The target is a GAF domain-containing protein from Marinobacter.

Target sequence: MQPPRTPANEALRLQALKATELLDSGREEVFDSLTETARLAFDVPICALTLVDEHRQWFKSSHGLDVCETGRDISFCGHAIYHDDTLLVQDALTDKRFADNPLVTGEPHIRFYAGAPIRIDVFSETVDLGTVCIIDRRSRPFGASQAALLESFARHAESLIQMHLVSRHLELTCKQLQSAIRKLENSR

Starting binder, the first incumbent: SRRWQRRADKLLRKARRSYRKVARLLRIVRANPGYMSAKDERRYVRYTAEAKRLLRQADELLAEQ

Predicted starting complex, target first:
Amino acid sequence: MQPPRTPANEALRLQALKATELLDSGREEVFDSLTETARLAFDVPICALTLVDEHRQWFKSSHGLDVCETGRDISFCGHAIYHDDTLLVQDALTDKRFADNPLVTGEPHIRFYAGAPIRIDVFSETVDLGTVCIIDRRSRPFGASQAALLESFARHAESLIQMHLVSRHLELTCKQLQSAIRKLENSR
Amino acid sequence: SRRWQRRADKLLRKARRSYRKVARLLRIVRANPGYMSAKDERRYVRYTAEAKRLLRQADELLAEQ
């Protein structure tokens, strides 16, 4: 098993990830709808919107997985974000990076993986927060048109995450303004 | 001191109106996830700046009594 290497911009990437406040947040229909649509479009048993934290991968949305996170060292998504490219593993049993990986030798018994990076722009740099990925317990062929479709789901996820950042910022501003108004109203 | 309080109350009412405009933008963003127009972004900046300015003025006025 080869654990994923760390991107060169890891510090900025983690800062952006924390700013989203998506880690450990509750389920949201907009993300669940995206992953379910992708799962159906590719006819796979497992689909996830995965965020790669410092030491773990955490699933903001998933279908077909029983856990909400795993270690980063055993993640497939960690490799995708390092290379900043769609990772395709047609058969994990024949791939030296993954053949003895706990997610391959045990649950969920991954054989096929495809993961497209979710990219966010921060301070004139682009960081990869995670992936939209599809997983099957059997090997699969996967061509360029299928990769393009998966990448379009990743572009959709990017838009949703950007809006989440805007919503979070507006919430903070509203709380700050309301608190300031109440404080001065009480002091008159 | 009563004149100061009436002036502060007026400023706080104006600040609350600006705050409600920001809160309306938040509701729009929550109802239509995935998009905030450039026009709404400019409104957000303007309304927030106005609310903060009014609150600073009210704070200064109350501190002088």
């Amino acid at each position: 098993m080869q654990p994923p290497r760390t991107p060169a911009n890891e510090a900025l990437r983690l800062q952006a990830l924390k700013a989203t406040e998506l880690l450990d947040s509750g389920r949201e229909e907009v993300f669940d709808s995206l992953t379910e649509t992708a799962r159906l479009a590719f006819d796979v048993p497992i689909c996830a919107l995965t965020l790669v934290d410092e030491h773990r991968q955490w699933f903001k949305s998933s279908h077909g997985l029983d856990v909400c996170e795993t270690g980063r060292d055993i993640s497939f998504c960690g490799h995708a974000i390092y290379h900043d490219d769609t990772l395709l593993v047609q058969d994990a049993l024949t791939d030296k990076r993954f053949a003895d990986n706990p997610l391959v030798t045990g649950e969920p018994h991954i054989r096929f993986y495809a993961g497209a990076p979710i990219r966010i722009d921060v301070f004139s740099e682009t960081v990869d927060l995670g992936t939209v990925c599809i997983i099957d317990r059997r090997s699969r062929p996967f061509g360029a048109s299928q990769a393009a479709l998966l990448e379009s789901f990743a572009r959709h996820a990017e838009s949703l995450i950007q809006m989440h950042l805007v919503s979070r910022h507006l919430e903070l501003t509203c709380k700050q303004l309301q608190s300031a108004i109440r404080k001065l109203e009480n002091s008159r | 001191s009563r004149r100061w309080q009436r002036r502060a109350d007026k400023l706080l009412r104006k600040a609350r109106r600006s705050y409600r405009k920001v809160a309306r933008l938040l509701r729009i963003v929550r109802a239509n996830p995935g998009y905030m127009s450039a026009k709404d972004e400019r409104r957000y900046v303007r309304y927030t700046a106005e609310a903060k300015r009014l609150l600073r003025q009210a704070d200064e006025l109350l501190a002088e009594q």

The complexes below are computer models, and each verdict on binding is computed from those models, not measured in a laboratory.

## Round 1: V29M with R30T

Does binding to the target get better or worse when V29M and R30T go into the binder's first helix together? Worse, most likely, so the incumbent stays. In the incumbent, the binder's Val29 rests against the target's Ser167, while its Arg30 lies along the target's Glu171 and forms a salt bridge with it. Met29 reaches further, to the target's Met163 and Val166 as well as Ser167, but Thr30 has no lasting contact. Losing the positive charge opposite Glu171 may be what costs the design, although the pair can't show which replacement is responsible.

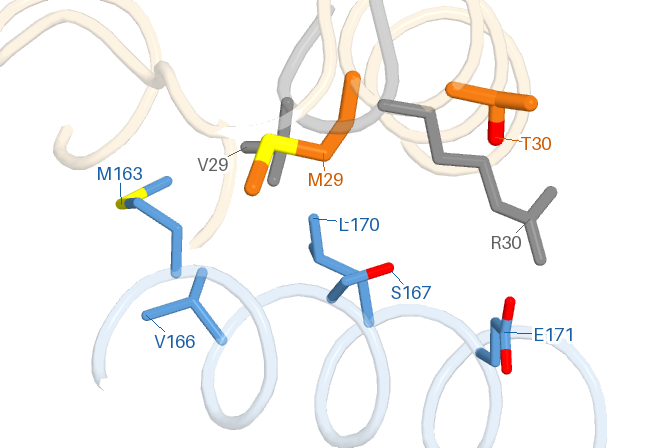
V29M and R30T near the target's Met163, Val166, Ser167, Leu170 and Glu171, with the old side chains gray, the new ones orange and the target's residues blue. Each close-up shows one of several predicted models, with close polar atoms joined by dashes; the discussion ignores those that don't recur across predictions.

## Round 2: R30K

What does R30K, tried alone, do to the binder's binding? It is predicted to leave it about unchanged, and the incumbent stays. Lys30 does what Arg30 did: it lies against the target's Glu171 and keeps the salt bridge. Nearby, the binder's Pro33 picks up a contact with the target's Met163. The likely reason for the even result is that both side chains are long and positively charged, which is what a glutamate partner calls for.

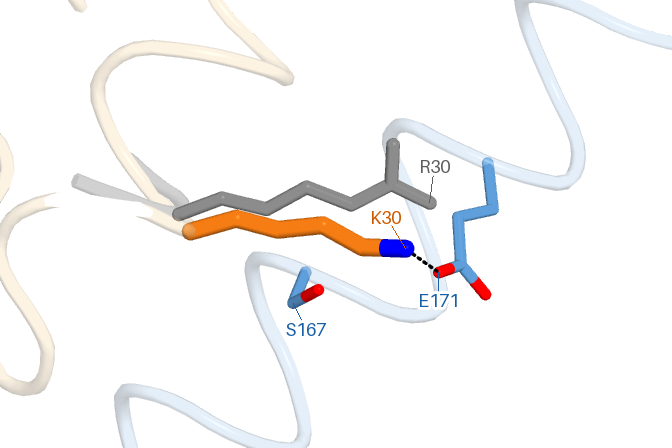
R30K beside the target's Ser167 and Glu171.

## Round 3: L12T with Y44L

Do L12T and Y44L together leave the binder binding better or worse than the incumbent? Far worse, by prediction, and neither is carried forward. Before the change, Leu12 on the first helix covers the target's Leu184 and Glu185. Tyr44 on the second helix packs against the target's His169, Leu170 and Thr173, with hydrogen bonds to His169 and Thr173. With both replaced, the model no longer settles on a trustworthy arrangement, so there are no new contacts to read. One replacement trades a greasy side chain for a small polar one, and the other gives up an aromatic ring and its hydroxyl. Either loss could plausibly hurt, and this round can't separate them.

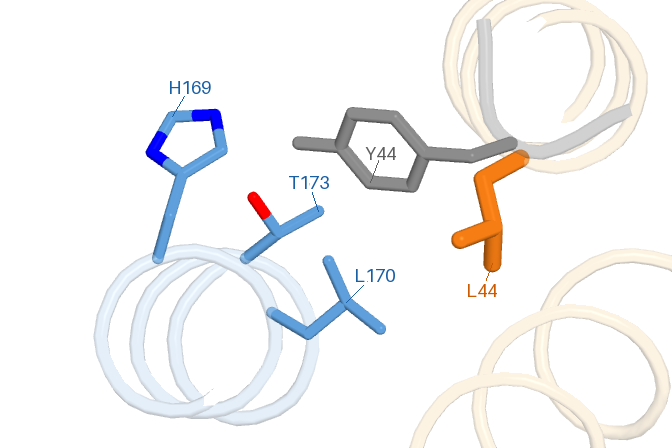
Y44L, laid onto the earlier design's pose, near the target's His169, Leu170 and Thr173.

## Round 4: L26T

Would binding get better or worse with L26T, in the middle of the interface on the first helix? Most likely neither, so Leu26 stays. Leu26 touches the target's Leu170, Glu171 and Cys174; the shorter Thr26 keeps only Leu170. Its neighbors on the binder shift, however: Tyr19 gains a hydrogen bond to the target's Gln178, Val22 meets Leu177 and Val29 meets Leu170, while Met36 lets go of Val166. Those gains may roughly pay for the smaller side chain.

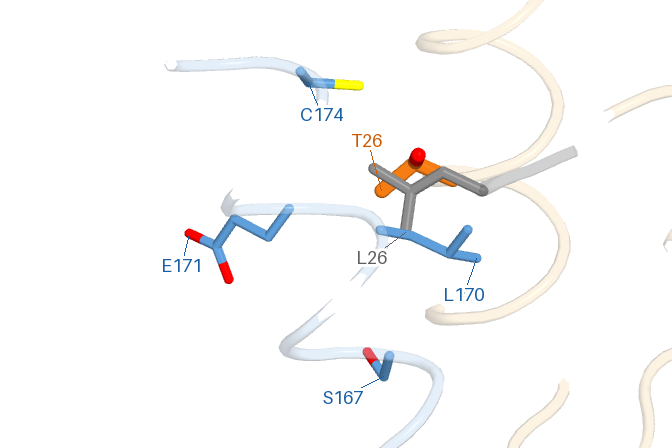
L26T near the target's Ser167, Leu170, Glu171 and Cys174.

## Round 5: L26R

What does L26R, a long charged side chain at that same position, do to binding? The prediction is little or no change, and the incumbent holds. Arg26 gives up the target's Leu170 but keeps Glu171 and Cys174, and it adds a salt bridge with Glu171. The binder's Val29 moves onto Leu170, and its Val22 loses Cys174. A new charge pairing probably makes up for the lost greasy contact.

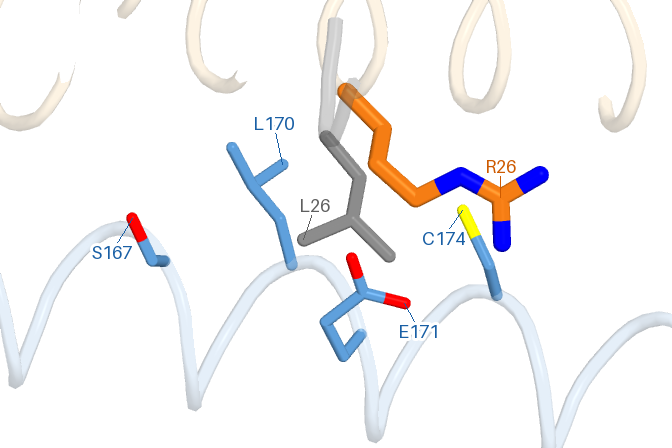
L26R near the target's Ser167, Leu170, Glu171 and Cys174.

## Round 6: L62M

Does L62M, near the end of the second helix, leave the binder better or worse than the incumbent? Neither; predicted binding looks about equal, and Leu62 is kept. Leu62 sits on the target's Leu184 and Arg188. Met62 holds both and also touches Ser187. Elsewhere on the binder, Leu26 reaches Ser167, Val29 reaches Leu170 and Met36 reaches Phe123. The two side chains are similarly greasy and similar in size, which probably explains why so little changes.

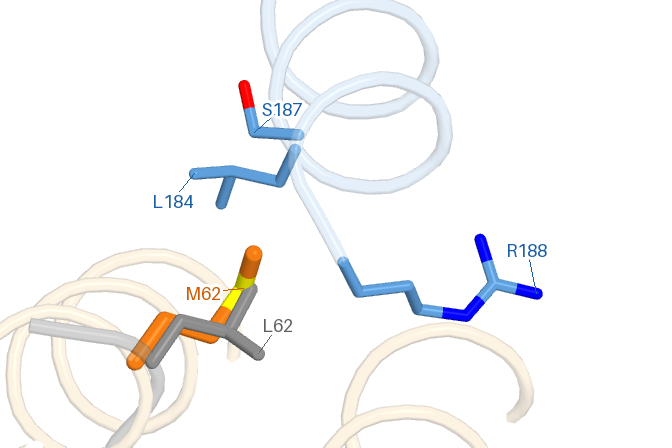
L62M near the target's Leu184, Ser187 and Arg188, with the old binder laid onto the new pose.

## Round 7: A49K

Would A49K, on the second helix, make binding to the target better or worse? Most likely neither, and the incumbent stays. Ala49 has no lasting contact with the target, and neither does Lys49. The position appears to lie off the contact surface, so even a large change in size and charge has little to act on.

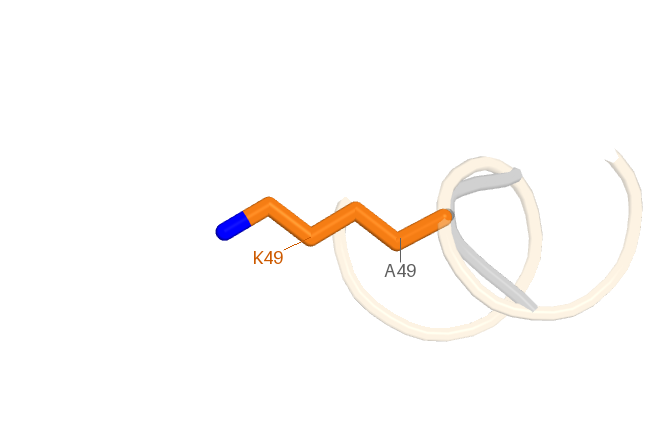
A49K, with no target residue close enough to be drawn.

## Round 8: G34I

What does G34I, in the loop between the helices, do to binding? It is predicted to impair it, so Gly34 remains. The glycine only grazes the target's Ser159 and Met163. Ile34 settles against Leu160, and the binder's Val29 gains Leu170. The contacts therefore don't explain the loss. One possibility is that a bulky, branched side chain restricts a loop that benefits from glycine's flexibility.

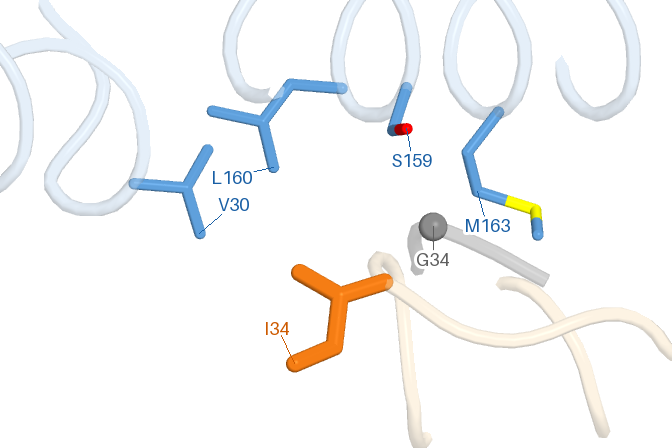
G34I near the target's Val30, Ser159, Leu160 and Met163.

## Round 9: V29A with L62I

Do V29A and L62I together leave the binder better or worse than the incumbent? Neither, by prediction; the two designs come out about level, and the incumbent stays. Ala29 still touches the target's Ser167, as Val29 did. Ile62 keeps Leu184 and Arg188 and adds Ser187. The binder's Trp4 also gains Arg188, and its Leu26 gains Ser167. Both new side chains remain nonpolar, which may be why the interface absorbs them.

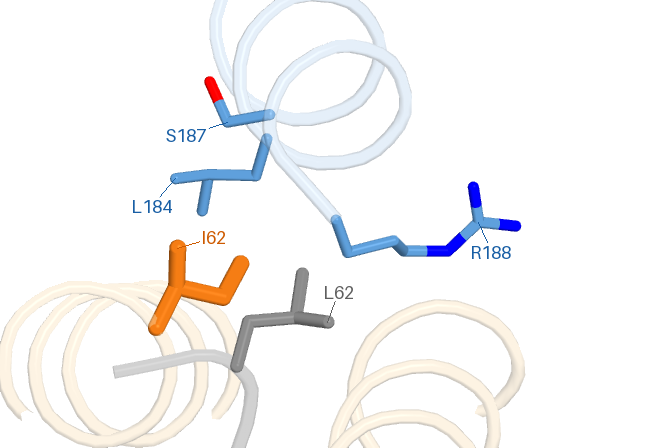
L62I near the target's Leu184, Ser187 and Arg188.

## Round 10: L26I

Is binding better or worse with L26I, which merely rearranges the same greasy atoms? Worse, most likely, and Leu26 stays. Ile26 keeps the target's Leu170 and Cys174 but loses Glu171. Around it, Val22 loses Cys174, Met36 loses Val166, and Val29 exchanges Ser167 for Leu170. These losses point the right way, yet they don't settle the matter: Thr26 also gave up Glu171, and Cys174 besides, and was predicted to hold level.

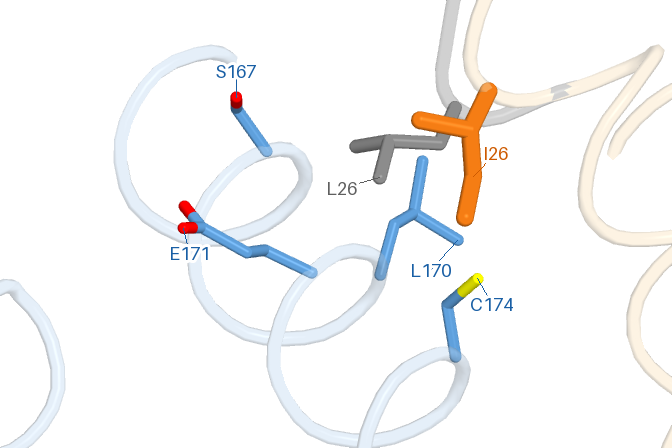
L26I near the target's Ser167, Leu170, Glu171 and Cys174.

## Round 11: A23V

What does A23V, on the first helix, do to the binder's binding? The prediction is that it leaves it about unchanged, and the incumbent stays. Ala23 only brushes the target's Cys174, and Val23 does the same. The added bulk is small and wins no firmer contact, which probably accounts for the result.

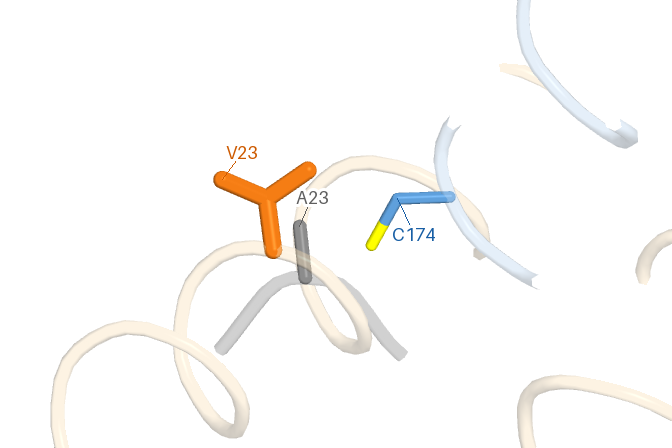
A23V near the target's Cys174.

## Round 12: Y44F

Does Y44F, which removes only the hydroxyl from Tyr44, leave the binder better or worse than the incumbent? Neither; the two are predicted to bind about equally, and Tyr44 is kept. Phe44 loses the hydrogen bonds to the target's His169 and Thr173 but still packs against both, and against Leu170. This suggests that the aromatic ring matters more here than the hydroxyl.

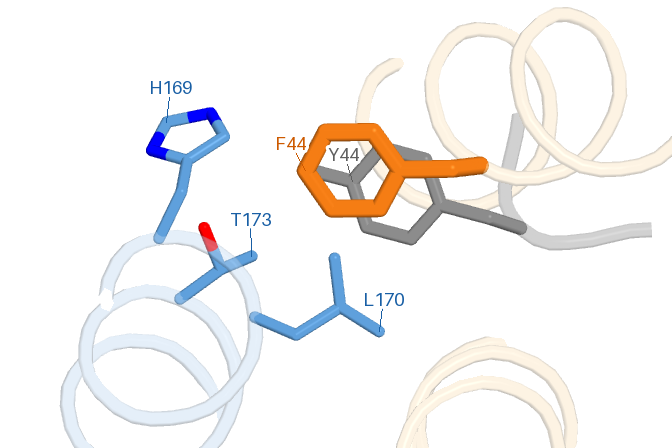
Y44F near the target's His169, Leu170 and Thr173.

## Round 13: M36F

Does M36F, in the loop, improve binding or weaken it? Most likely neither, so the incumbent stays. Met36 touches the target's Met163, Val166 and Leu170; Phe36 keeps the first two and loses Leu170. The binder's Leu26 trades Cys174 for Ser167. Since both side chains are large and greasy, either can probably cover this nonpolar patch.

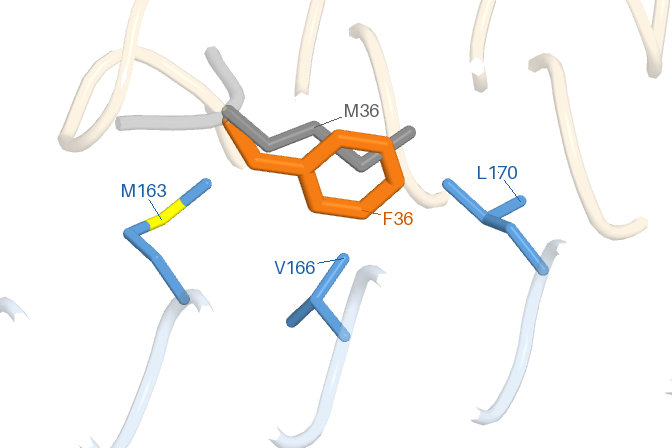
M36F near the target's Met163, Val166 and Leu170.

## Round 14: V29A with L62Y

What do V29A and L62Y do to binding when made together? They are predicted to impair it, and neither is kept. Ala29 now only skims the target's Ser167 and Leu170. Tyr62 looks busy: it holds Leu184 and Arg188, adds Ser187, and hydrogen-bonds to the backbone of Leu184. The contacts at position 62 thus don't explain the loss. V29A came out level alongside L62I, so suspicion falls on the larger, more polar Tyr62, but no round tests it alone.

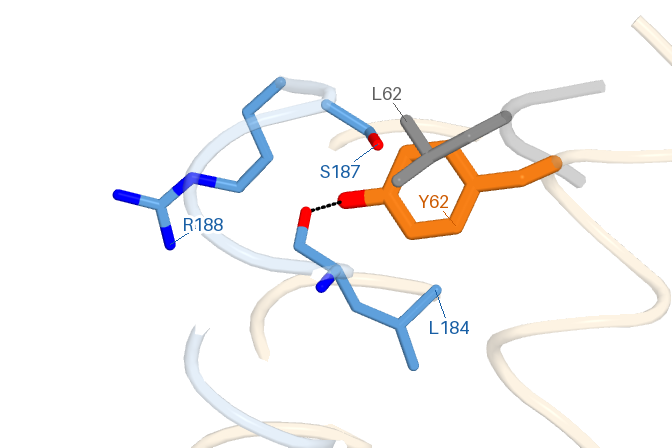
L62Y near the target's Leu184, Ser187 and Arg188.

## Round 15: V22W

Does V22W, on the first helix, leave the binder better or worse than the incumbent? Better, by prediction, so the design with Trp22 becomes the new incumbent. Val22 touches only the target's Cys174, whereas Trp22 spreads over Leu170, Thr173 and Leu177. The binder's Trp4 gains Ser187, Leu11 gains Leu184 and Leu12 gains Ile181. In exchange, Asp9 loses its packing on Arg188, Tyr19 loses Ile181 and Leu26 loses Cys174. The broad reach of a large aromatic side chain may be part of the gain.

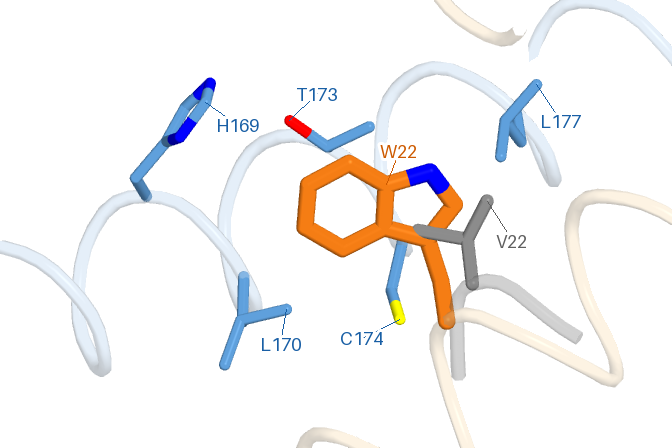
V22W near the target's His169, Leu170, Thr173, Cys174 and Leu177.

## Round 16: W22T with R30K

Would binding get better or worse if W22T and R30K were added to the Trp22 design? Better, most likely, and the incumbent now carries Thr22 and Lys30. Thr22 gives up the target's Leu170 and Leu177, keeps Thr173 and touches Cys174. Lys30 preserves the salt bridge with Glu171. The binder's Leu26 gains Ser167, and its Val29 gains Val166. A small, partly polar side chain may simply fit beside Thr173 and Cys174, so bulk isn't the only thing that works at position 22. R30K was neutral on the starting design, which hints that Thr22 matters more, but the two aren't separated here.

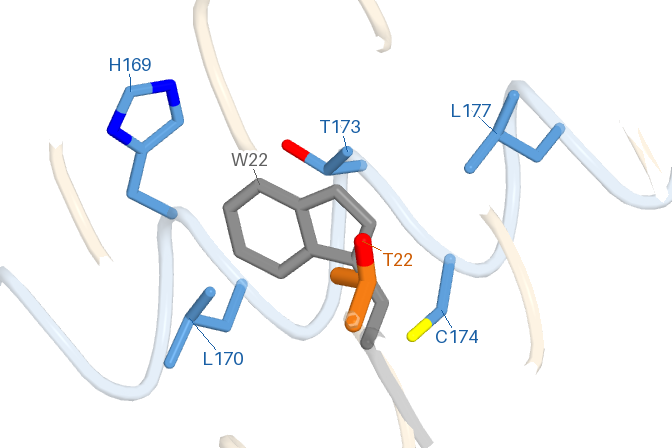
W22T near the target's His169, Leu170, Thr173, Cys174 and Leu177.

## Round 17: R16Y

What does R16Y, on the first helix, do to the binder's binding? It is predicted to impair it severely, and Arg16 stays. Arg16 packs on the target's Ile181 and forms a salt bridge with Glu185. With Tyr16, the model finds no dependable arrangement, so its contacts can't be read. Tyrosine lacks the positive charge that pairs with Glu185, and that is a likely reason for the drop.

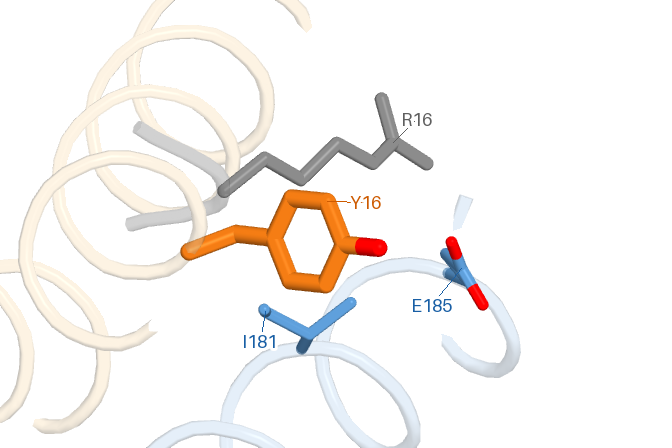
R16Y, laid onto the earlier design's pose, near the target's Ile181 and Glu185.

## Round 18: A15I

Does A15I, next door on the first helix, leave the binder better or worse than the incumbent? Neither; predicted binding looks about equal, and Ala15 stays. Ala15 already touches the target's Ile181, and Ile15 adds Leu177. The extra greasy contact is probably too modest to shift the balance.

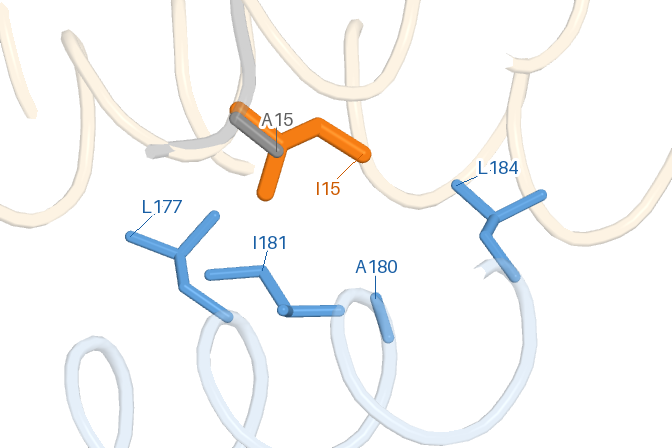
A15I near the target's Leu177, Ala180, Ile181 and Leu184.

## The design that stands at the end

Which design is the overall best? The one from round 16, which differs from the starting binder by V22T and R30K and is predicted to bind far better than it.

Final binder: SRRWQRRADKLLRKARRSYRKTARLLRIVKANPGYMSAKDERRYVRYTAEAKRLLRQADELLAEQ

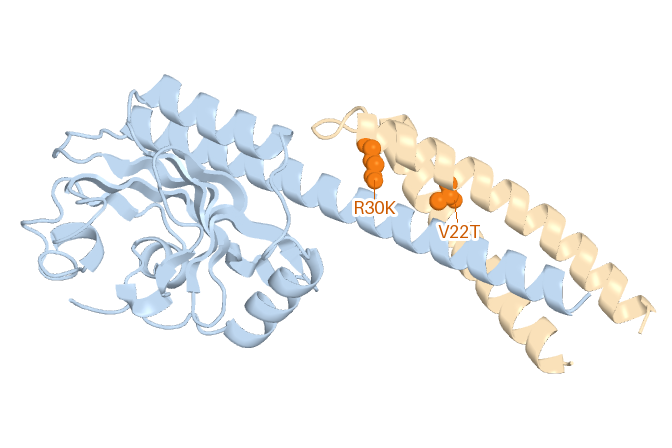
The whole final complex, with the target pale blue, the binder pale orange, and the side chains that differ from the start shown as orange spheres.

## What this target wants from a binder

Which positions carry the interface, and what does each need? The predictions favor positive charge at binder positions 16 and 30, facing the target's Glu185 and Glu171. Arginine and lysine serve equally at 30; at 16, losing arginine for tyrosine is predicted to be very costly.

Position 44 favors an aromatic ring, with or without its hydroxyl. Leucine there failed, but only alongside L12T, so keeping Leu12 is prudent rather than proven. Position 36 accepts a large greasy side chain, either Met or Phe. Position 62 suits Leu or Met, and probably Ile; Tyr is doubtful.

Position 22 rewards change: Trp is predicted to beat Val, and Thr, arriving with R30K, to beat Trp. Position 26 resists a simple rule, since Leu, Thr and Arg come out level while Ile falls behind. At 29, Ala is tolerated in one pairing, and Met is untested without R30T.

What should be avoided? Chiefly, removing the charges that face the glutamates, and putting bulk such as isoleucine at Gly34. Extra size at 15 or 23, or a charge at 49, is predicted to bring nothing. And a longer list of contacts is no guarantee: G34I and L62Y both came with new ones, in designs predicted to bind worse.